# Fitting an antibody to the strands and loops of a (2Fe-2S)-binding protein

This site on a (2Fe-2S)-binding protein mixes acidic and basic side chains with exposed backbone and a few hydrophobic patches. Covering it strips water from polar groups, so an antibody has to offer them new partners while also fitting the surface. All structures and binding outcomes here are computed, not measured.

Target: MGNFIKAGKSVEFQDGAMKKVPVKGREILVARVEGNYYAADNRCPHMGGDLSLGKLEGTIVTCPRHSSRFDLKDGKLIRWMKGSGLFYTVGKVLKSPRPLPVCNVKVEGDDVLVEI

Starting antibody Fv: VH: EVQLQESGPSLVKPSQTLSLTCSVTGDSISRQWWSWIRKFPGNKLEYMGYIDPSGSALYHPSLKSRISITRDTSKNQHYLQLSSVTTEDTATYYCANLNRQYWGEGTLVTVSA VL: DIVLTQSPATLSVTPGDSVSLSCRASQSIDKFLHWYQQKSHESPRLLIKYASTLHSGIPSRFSGSGSGTDFTLSINSVETEDFGMYFCQQGEDDPYTFGGGTKLEIK

Co-folded model of the target and the binder:
């Protein structure tokens, strides 16, 4: 139901890499993996970590703050935080586990477009 | 096509520093994760560490006092240095990008007097 | 460190046999377990990622299963090119670690 907005040219996106792209005032994480493009909110739903500074392994992104893991294919939560007992910290364990909001991506010619 | 090639001396004396270069062609190293893995005689593999897109490295704890992984993005190369080597460091050394499954051919380094 | 224990250490088979290789983790690694093959004088080759996903270009006779601590690599109808070393590797936590390997050899 949103509009497809240009996030960049295909040459700007290296395979196996990700970067933060401003799209209509939002921070969008864009990754290219095996020739396919994936997009999601750049801010980790756990505590707002910058996912573009994390690790990309296949389509799995790991947040640099608390090592939350999400699959960029569909935003599925893989791991909310590293370490089972350590999340019991006052004020930091109050966020319920949730998926990463993802965006549809299409490529038209050499333009990479994200729906928002 | 992306290619990785290890280079450096094949023979190093005990107590010296082992220095290897991984040269990458066909893509930029600057936004990727680059690893060093070694294979000992007897077919045991050890993940030595990696350097991330920011230039920060993470090392296997058993090596952290002797290992350095660095890069030069202008030369599209990354490097392994392992100090104070012993004969136990004799191995075939590989550089790799595990996310994209690019591996160098490996280089045998023998540590011997 | 997360320790990966592979068994058996050596598996002797005739081409055409079907085999299973085991990898057991010292703690849960969810599905973050990968399988590699390494033949003599070659670099490691990824076969299976995330416990069960076949890597691009790998023959369908290879399959993987398991989650948590117990994982299996299966080879349906072993071919002559399949002989060599097989390693599991965990990607759950740094430092990543490899299992001790299983040698698949001709009987």

Antibody residues are marked HC (heavy chain) or LC (light chain) and numbered sequentially along each chain. Unmarked residues belong to the target. Each variant is built on and compared with the incumbent, the best design so far.

## The two edges: HC CDR1 and LC CDR3

HC Ser28Asp/LC Glu92Gln sharply decreases predicted affinity. In the starting design, the HC Ser28 backbone hydrogen-bonds to Gln14, while LC Glu92 holds Arg69 and Arg79 through salt bridges and backbone hydrogen bonds. Neutral glutamine cannot form salt bridges, but the variant has no reliable pose to show whether that matters.

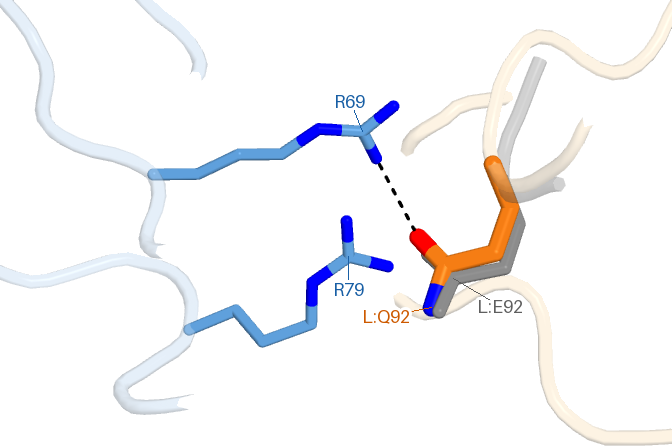
LC Glu92Gln beside Arg69 and Arg79, with the old side chain gray, the new one orange and target residues blue. Only one of the repeated predictions is pictured each time, with dashes for its possible hydrogen bonds; only those that persist from model to model count as bonds in the text.

With HC Ser28Asp/HC Tyr50Trp/LC Glu92Gln, the predicted decrease is again large. HC Tyr50, in CDR2, only grazes Lys55. A bigger ring there does not rescue the other two replacements, and the pose remains uncertain.

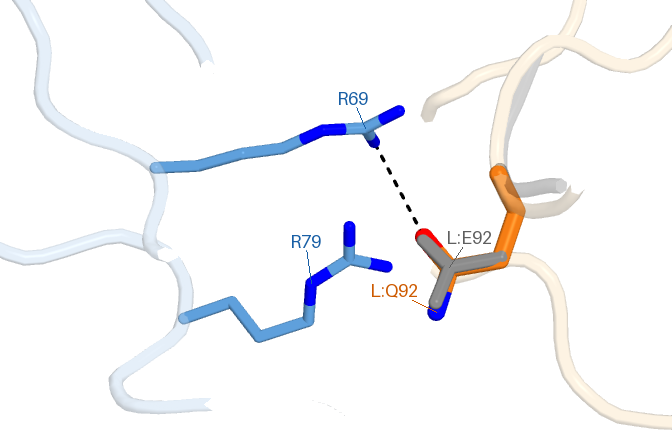
LC Glu92Gln with Arg69 and Arg79.

HC Ser28Asp/HC Gln32Tyr/LC Glu92Gln decreases predicted affinity. HC Asp27 and HC Asp28 let go of Gln14, and LC Gln92 bonds only to Arg79. HC Tyr32, however, keeps the glutamine's hydrogen bonds to Gln14 and the Asp15 backbone, and extends its packing from Gln14 through Ala17. The loss is smaller than with the other two replacements alone, suggesting that the ring helps. The starting design remains the incumbent.

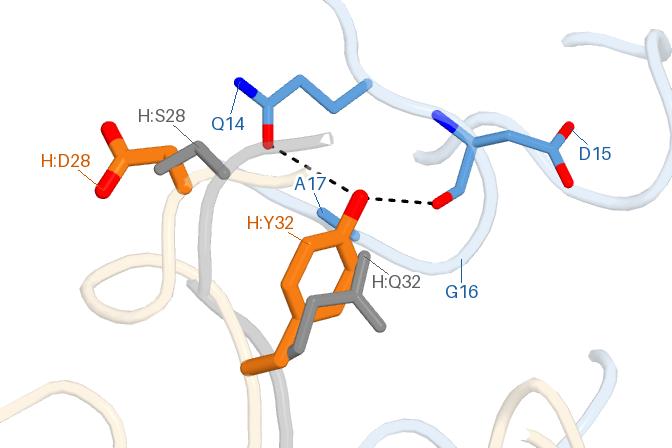
HC Gln32Tyr and HC Ser28Asp with Gln14, Asp15, Gly16 and Ala17.

## The CDR3 loops and their neighbours

Predicted affinity decreases steeply for HC Arg31Ser/HC Asn99Ser/LC Tyr96Ile. HC Arg31 makes only glancing contacts, but HC Asn99 hydrogen-bonds to the backbone of Gly16, Leu56 and Gly58, and LC Tyr96 to Lys55 and Glu57. No dependable pose emerges. Serine may be too short to replace the amide, and isoleucine has no polar tip.

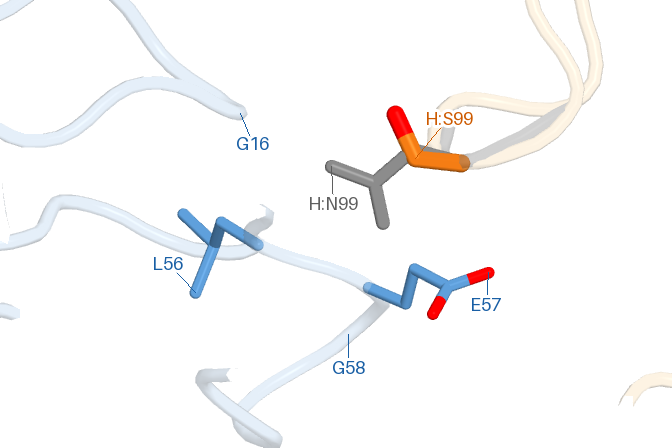
HC Asn99Ser, overlaid on the incumbent's pose, with Gly16, Leu56, Glu57 and Gly58.

HC Arg100Tyr/LC Phe32Tyr/LC Tyr50Ile brings a large decrease in predicted affinity. In the incumbent, HC Arg100 forms a salt bridge with Asp15, LC Phe32 rests on Arg69 and Ile78, and LC Tyr50 bonds to the Glu57 backbone. Losing the charge and that hydroxyl could both hurt, though the variant cannot be placed with confidence.

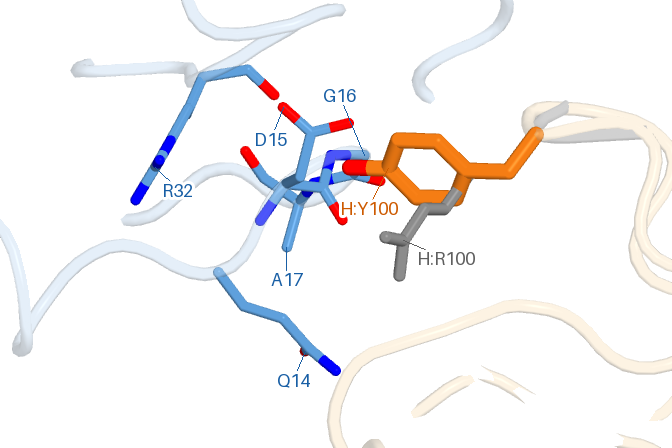
HC Arg100Tyr, overlaid on the incumbent's pose, near Gln14, Asp15, Gly16 and Ala17.

For HC Asp27Ser/HC Gln32Asn/HC Asn99Lys, predicted affinity decreases greatly. Both CDR1 replacements shorten side chains that bonded to Gln14. Lysine, unlike HC Asn99, cannot both donate and accept side-chain hydrogen bonds, so it may suit the target's backbone poorly. The new contacts are unresolved.

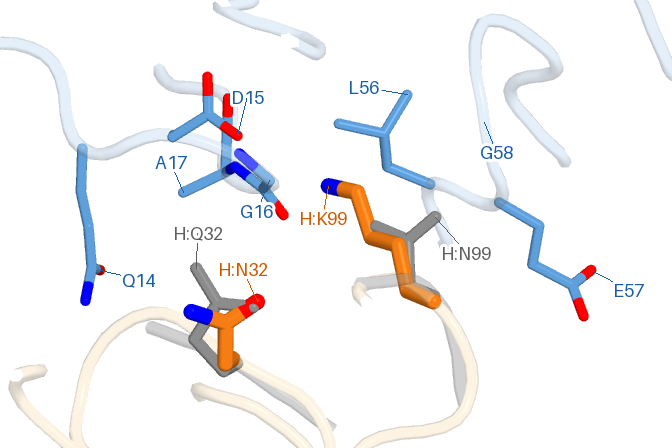
HC Asn99Lys and HC Gln32Asn, overlaid on the incumbent's pose, with Gln14 to Ala17 and Leu56 to Gly58.

HC Trp33Tyr/LC Glu92Phe/LC Asp93Ser also sharply decreases predicted affinity, leaving no trustworthy pose. It shrinks the ring lying on Lys55 and Leu56 and removes the acids paired with Arg69, Arg79 and Lys82. Either loss might contribute, and the starting design stays in place.

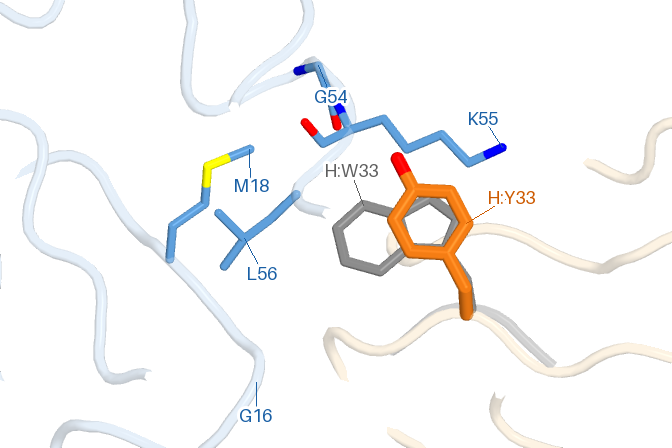
HC Trp33Tyr, overlaid on the incumbent's pose, with Gly16, Met18, Gly54, Lys55 and Leu56.

## HC CDR1 and CDR2

HC Gln32Tyr/HC Pro53Val/LC Gly91Ser increases predicted affinity and becomes the incumbent. HC Tyr32 trades the glutamine's hydrogen bonds for packing on Gly16 and Ala17, small residues that leave room for a ring. HC Val53 reaches Leu53, where proline had no stable contact, and LC Ser91 keeps the backbone bond to Arg69. HC Trp33 gains a bond to the Leu56 backbone, while HC Asp27 and HC Ser28 release Gln14. Better packing plausibly outweighs the lost bonds.

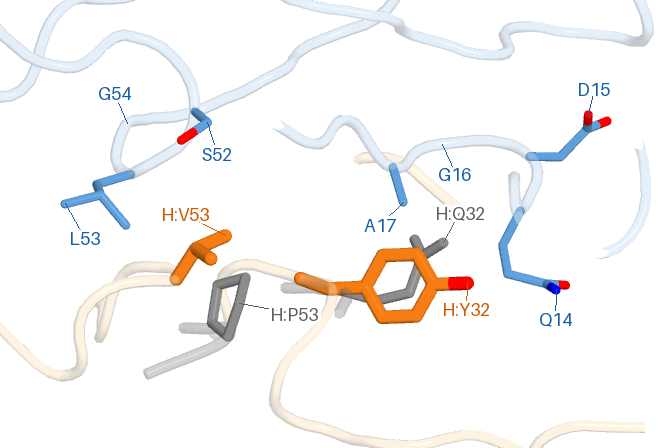
HC Gln32Tyr and HC Pro53Val with Gln14 to Ala17 and Ser52 to Gly54.

Predicted affinity increases with HC Tyr50Trp/HC Asp52Asn, and both replacements are carried forward. HC Trp50 lies against Lys55, as the tyrosine did. HC Asn52 hydrogen-bonds to the backbone of Leu53, which the aspartate only brushed. An amide can donate a hydrogen bond where a carboxylate cannot, and is cheaper to bury. Either replacement, or shifted salt bridges in LC CDR3, may account for the gain.

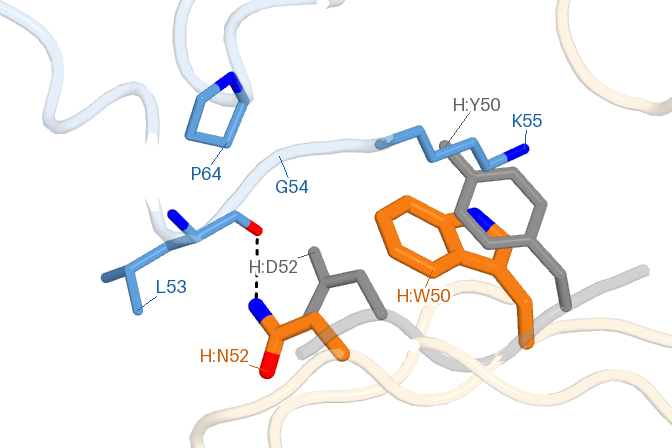
HC Tyr50Trp and HC Asp52Asn with Leu53, Gly54, Lys55 and Pro64.

HC Arg31Tyr/HC Tyr32Phe/LC Tyr96Phe strongly decreases predicted affinity. The two HC positions keep their packing partners. LC Phe96 still touches Lys55 but loses the hydrogen bonds to Lys55 and Glu57, and both HC Asn99 and HC Arg100 lose some packing. The missing LC hydroxyl is the likeliest cause, though it is not tested alone.

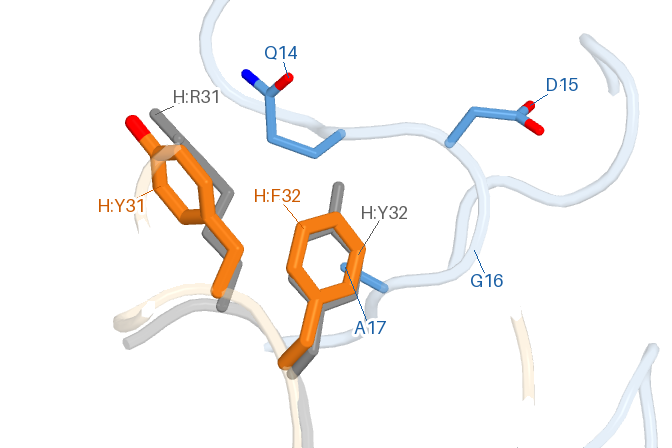
HC Tyr32Phe and HC Arg31Tyr with Gln14, Asp15, Gly16 and Ala17.

## Around the rim and along the light chain

HC Ser54Asn/HC Arg100Lys/LC Tyr50Leu leaves predicted affinity about the same. HC Asn54 settles against Leu53, and HC Lys100 meets Asp15 with a salt bridge in place of arginine's bond to its backbone. LC Leu50 gives up the tyrosine's contacts with Glu57 and Ile60. Gains and losses may cancel, and the incumbent stands.

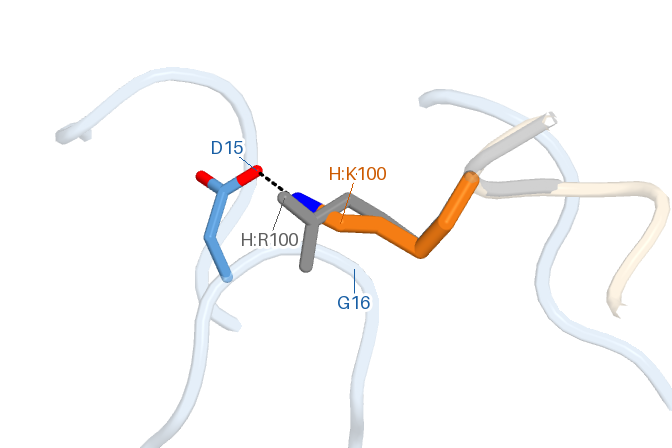
HC Arg100Lys with Asp15 and Gly16.

Predicted affinity barely moves with HC Asp27Asn/LC Ser91Gly/LC Asp93Glu, which is not kept. HC position 27 only skims Gln14 either way. LC Gly91 retains the bond to Arg69, as expected for a contact made through backbone. LC Glu93 still touches Lys82 but loses the salt bridge, apparently at little net cost.

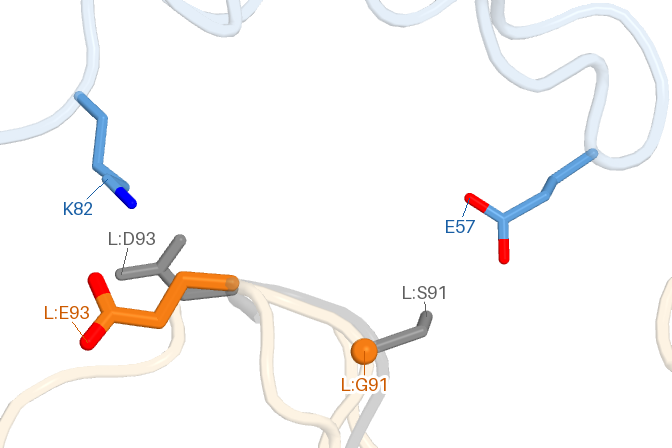
LC Asp93Glu and LC Ser91Gly with Glu57 and Lys82.

HC Arg31Ser/LC Glu92Tyr makes no clear difference to predicted affinity, so the incumbent holds. HC Ser31 replaces packing on Gln14 with a hydrogen bond, and HC Asp27 and HC Tyr32 also engage that residue. LC Tyr92 loses the arginine salt bridges, keeping a backbone bond to Arg79. Those bridges seem dispensable here, unless the HC gains mask their loss.

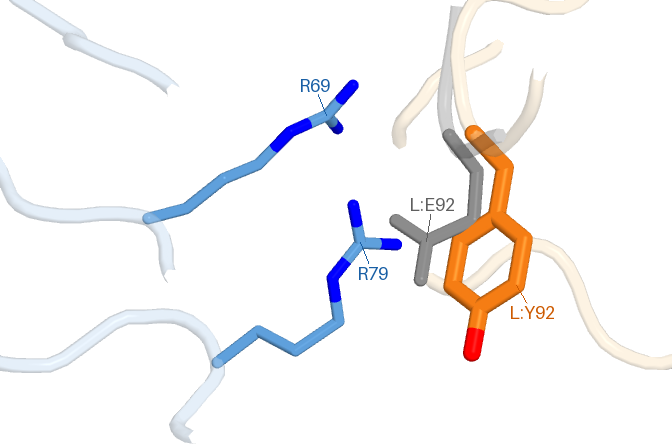
LC Glu92Tyr with Arg69 and Arg79.

With LC Phe32Leu/LC Tyr50His/LC Glu92Ile, predicted affinity decreases. LC Phe32 spanned Ile60, Arg69 and Ile78, and LC Tyr50 covered Ile60 while bonding to the Glu57 backbone. Their smaller successors hardly reach Ile60. LC Ile92 keeps the backbone bonds without the salt bridges. Since other variants tolerate changes at LC 50 and 92, suspicion falls mainly on the lost phenylalanine.

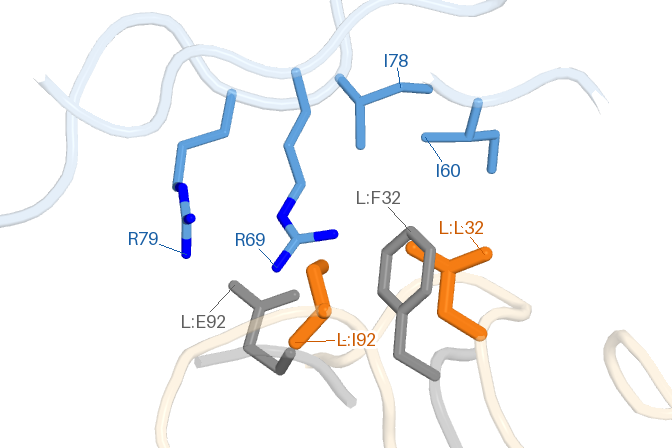
LC Glu92Ile and LC Phe32Leu with Ile60, Arg69, Ile78 and Arg79.

HC Ser28Asp/HC Arg31Ala/LC Glu92Gln increases predicted affinity and takes over as incumbent. HC position 28 has no lasting contact before or after. HC Ala31 packs on Gln14 as the arginine did, now joined by HC Tyr32. LC Gln92 keeps only a backbone bond to Arg79, and LC Asp93 switches its salt bridge from Lys82 to Arg79. Removing a positive charge near Lys19 may help, but the contacts do not settle the cause. The same HC 28 and LC 92 replacements fared badly in the starting design, so context evidently matters.

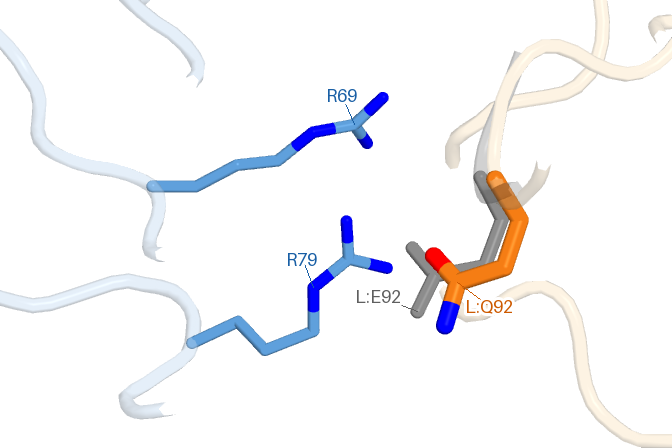
LC Glu92Gln with Arg69 and Arg79.

## The Lys55 strand and its surroundings

A large decrease in predicted affinity follows HC Asn52Leu/HC Ser54Arg/LC Tyr96Val. The replacements remove the groups bonding to the Leu53 backbone, Lys55 and Glu57, and add a bulky charge where serine skimmed Leu53. Stranded polar groups are a plausible cause, although no pose is reliable.

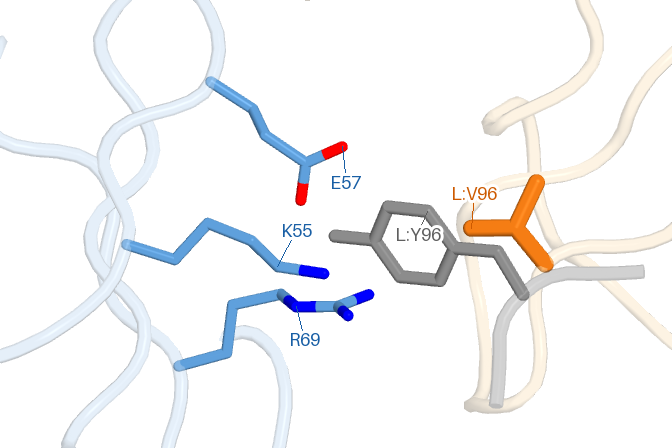
LC Tyr96Val with Lys55, Glu57 and Arg69.

HC Tyr32Trp/HC Val53Leu/LC Tyr96Lys steeply decreases predicted affinity, and its pose is uncertain. Larger side chains may crowd the surfaces that HC Tyr32 and HC Val53 already cover, at Gln14 to Ala17 and at Leu53. LC Lys96 could pair with Glu57, but it lacks the ring and would put a like charge beside Lys55.

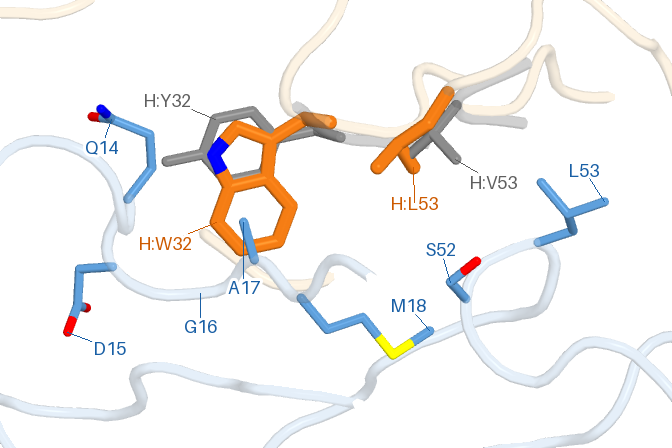
HC Tyr32Trp and HC Val53Leu, overlaid on the incumbent's pose, with Gln14 to Met18, Ser52 and Leu53.

Under HC Ala31Asn/HC Asn99Tyr, predicted affinity decreases sharply. HC Asn31 packs on Gln14 much as alanine did. HC Tyr99 keeps a bond to the Gly58 backbone but loses those to Gly16 and Leu56, and LC Tyr50 loses its bond to Glu57. The ring probably disrupts a network that the compact amide fits.

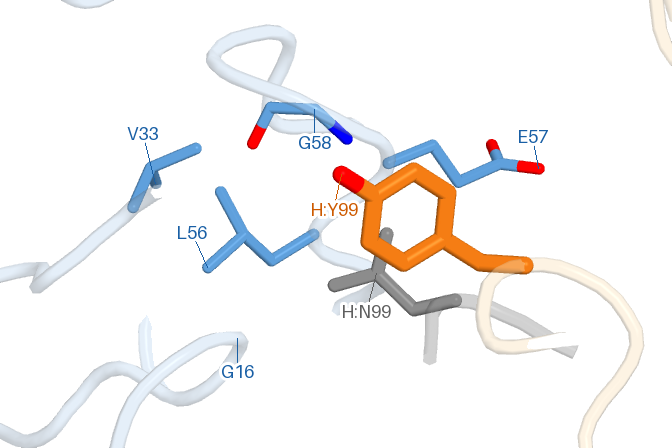
HC Asn99Tyr with Gly16, Val33, Leu56, Glu57 and Gly58.

## What this target wants

The best design carries HC Ser28Asp/Arg31Ala/Gln32Tyr/Tyr50Trp/Asp52Asn/Pro53Val and LC Gly91Ser/Glu92Gln. Its predicted affinity is far higher than the starting design's, and its interface is modelled with confidence.

Final antibody Fv: VH: EVQLQESGPSLVKPSQTLSLTCSVTGDDISAYWWSWIRKFPGNKLEYMGWINVSGSALYHPSLKSRISITRDTSKNQHYLQLSSVTTEDTATYYCANLNRQYWGEGTLVTVSA VL: DIVLTQSPATLSVTPGDSVSLSCRASQSIDKFLHWYQQKSHESPRLLIKYASTLHSGIPSRFSGSGSGTDFTLSINSVETEDFGMYFCQQSQDDPYTFGGGTKLEIK

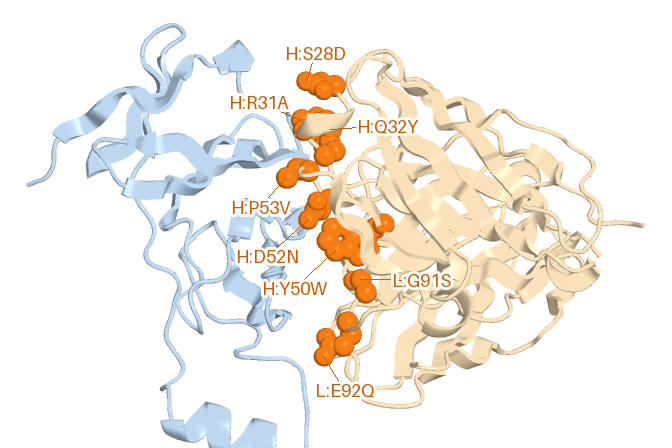
The final complex, with the target pale blue, the antibody pale orange and side chains that differ from the start as orange spheres.

At the centre, the predictions favor precise hydrogen bonding: HC Asn99 against the backbone of Gly16, Leu56 and Gly58, and LC Tyr96 against Lys55 and Glu57. Every variant altering either has much lower predicted affinity, although each also carries other replacements.

Around that centre, they favor aromatic packing, with HC Tyr32 over Gln14 to Ala17, HC Trp33 and HC Trp50 along Lys55, and LC Phe32 on Ile60, Arg69 and Ile78. Leu53 suits a neutral amide at HC 52 and a compact hydrophobe at HC 53. Asp15 appears to accept arginine or lysine at HC 100.

The edges are more forgiving. A small residue suits HC 31, and LC 91 and 92 can bond through backbone, so LC 92 need not be acidic while LC Asp93 remains nearby. The predictions argue against stripping both of those acids, shrinking the rings at HC 33 and LC 32, or giving up the central hydrogen bonds for extra bulk or charge.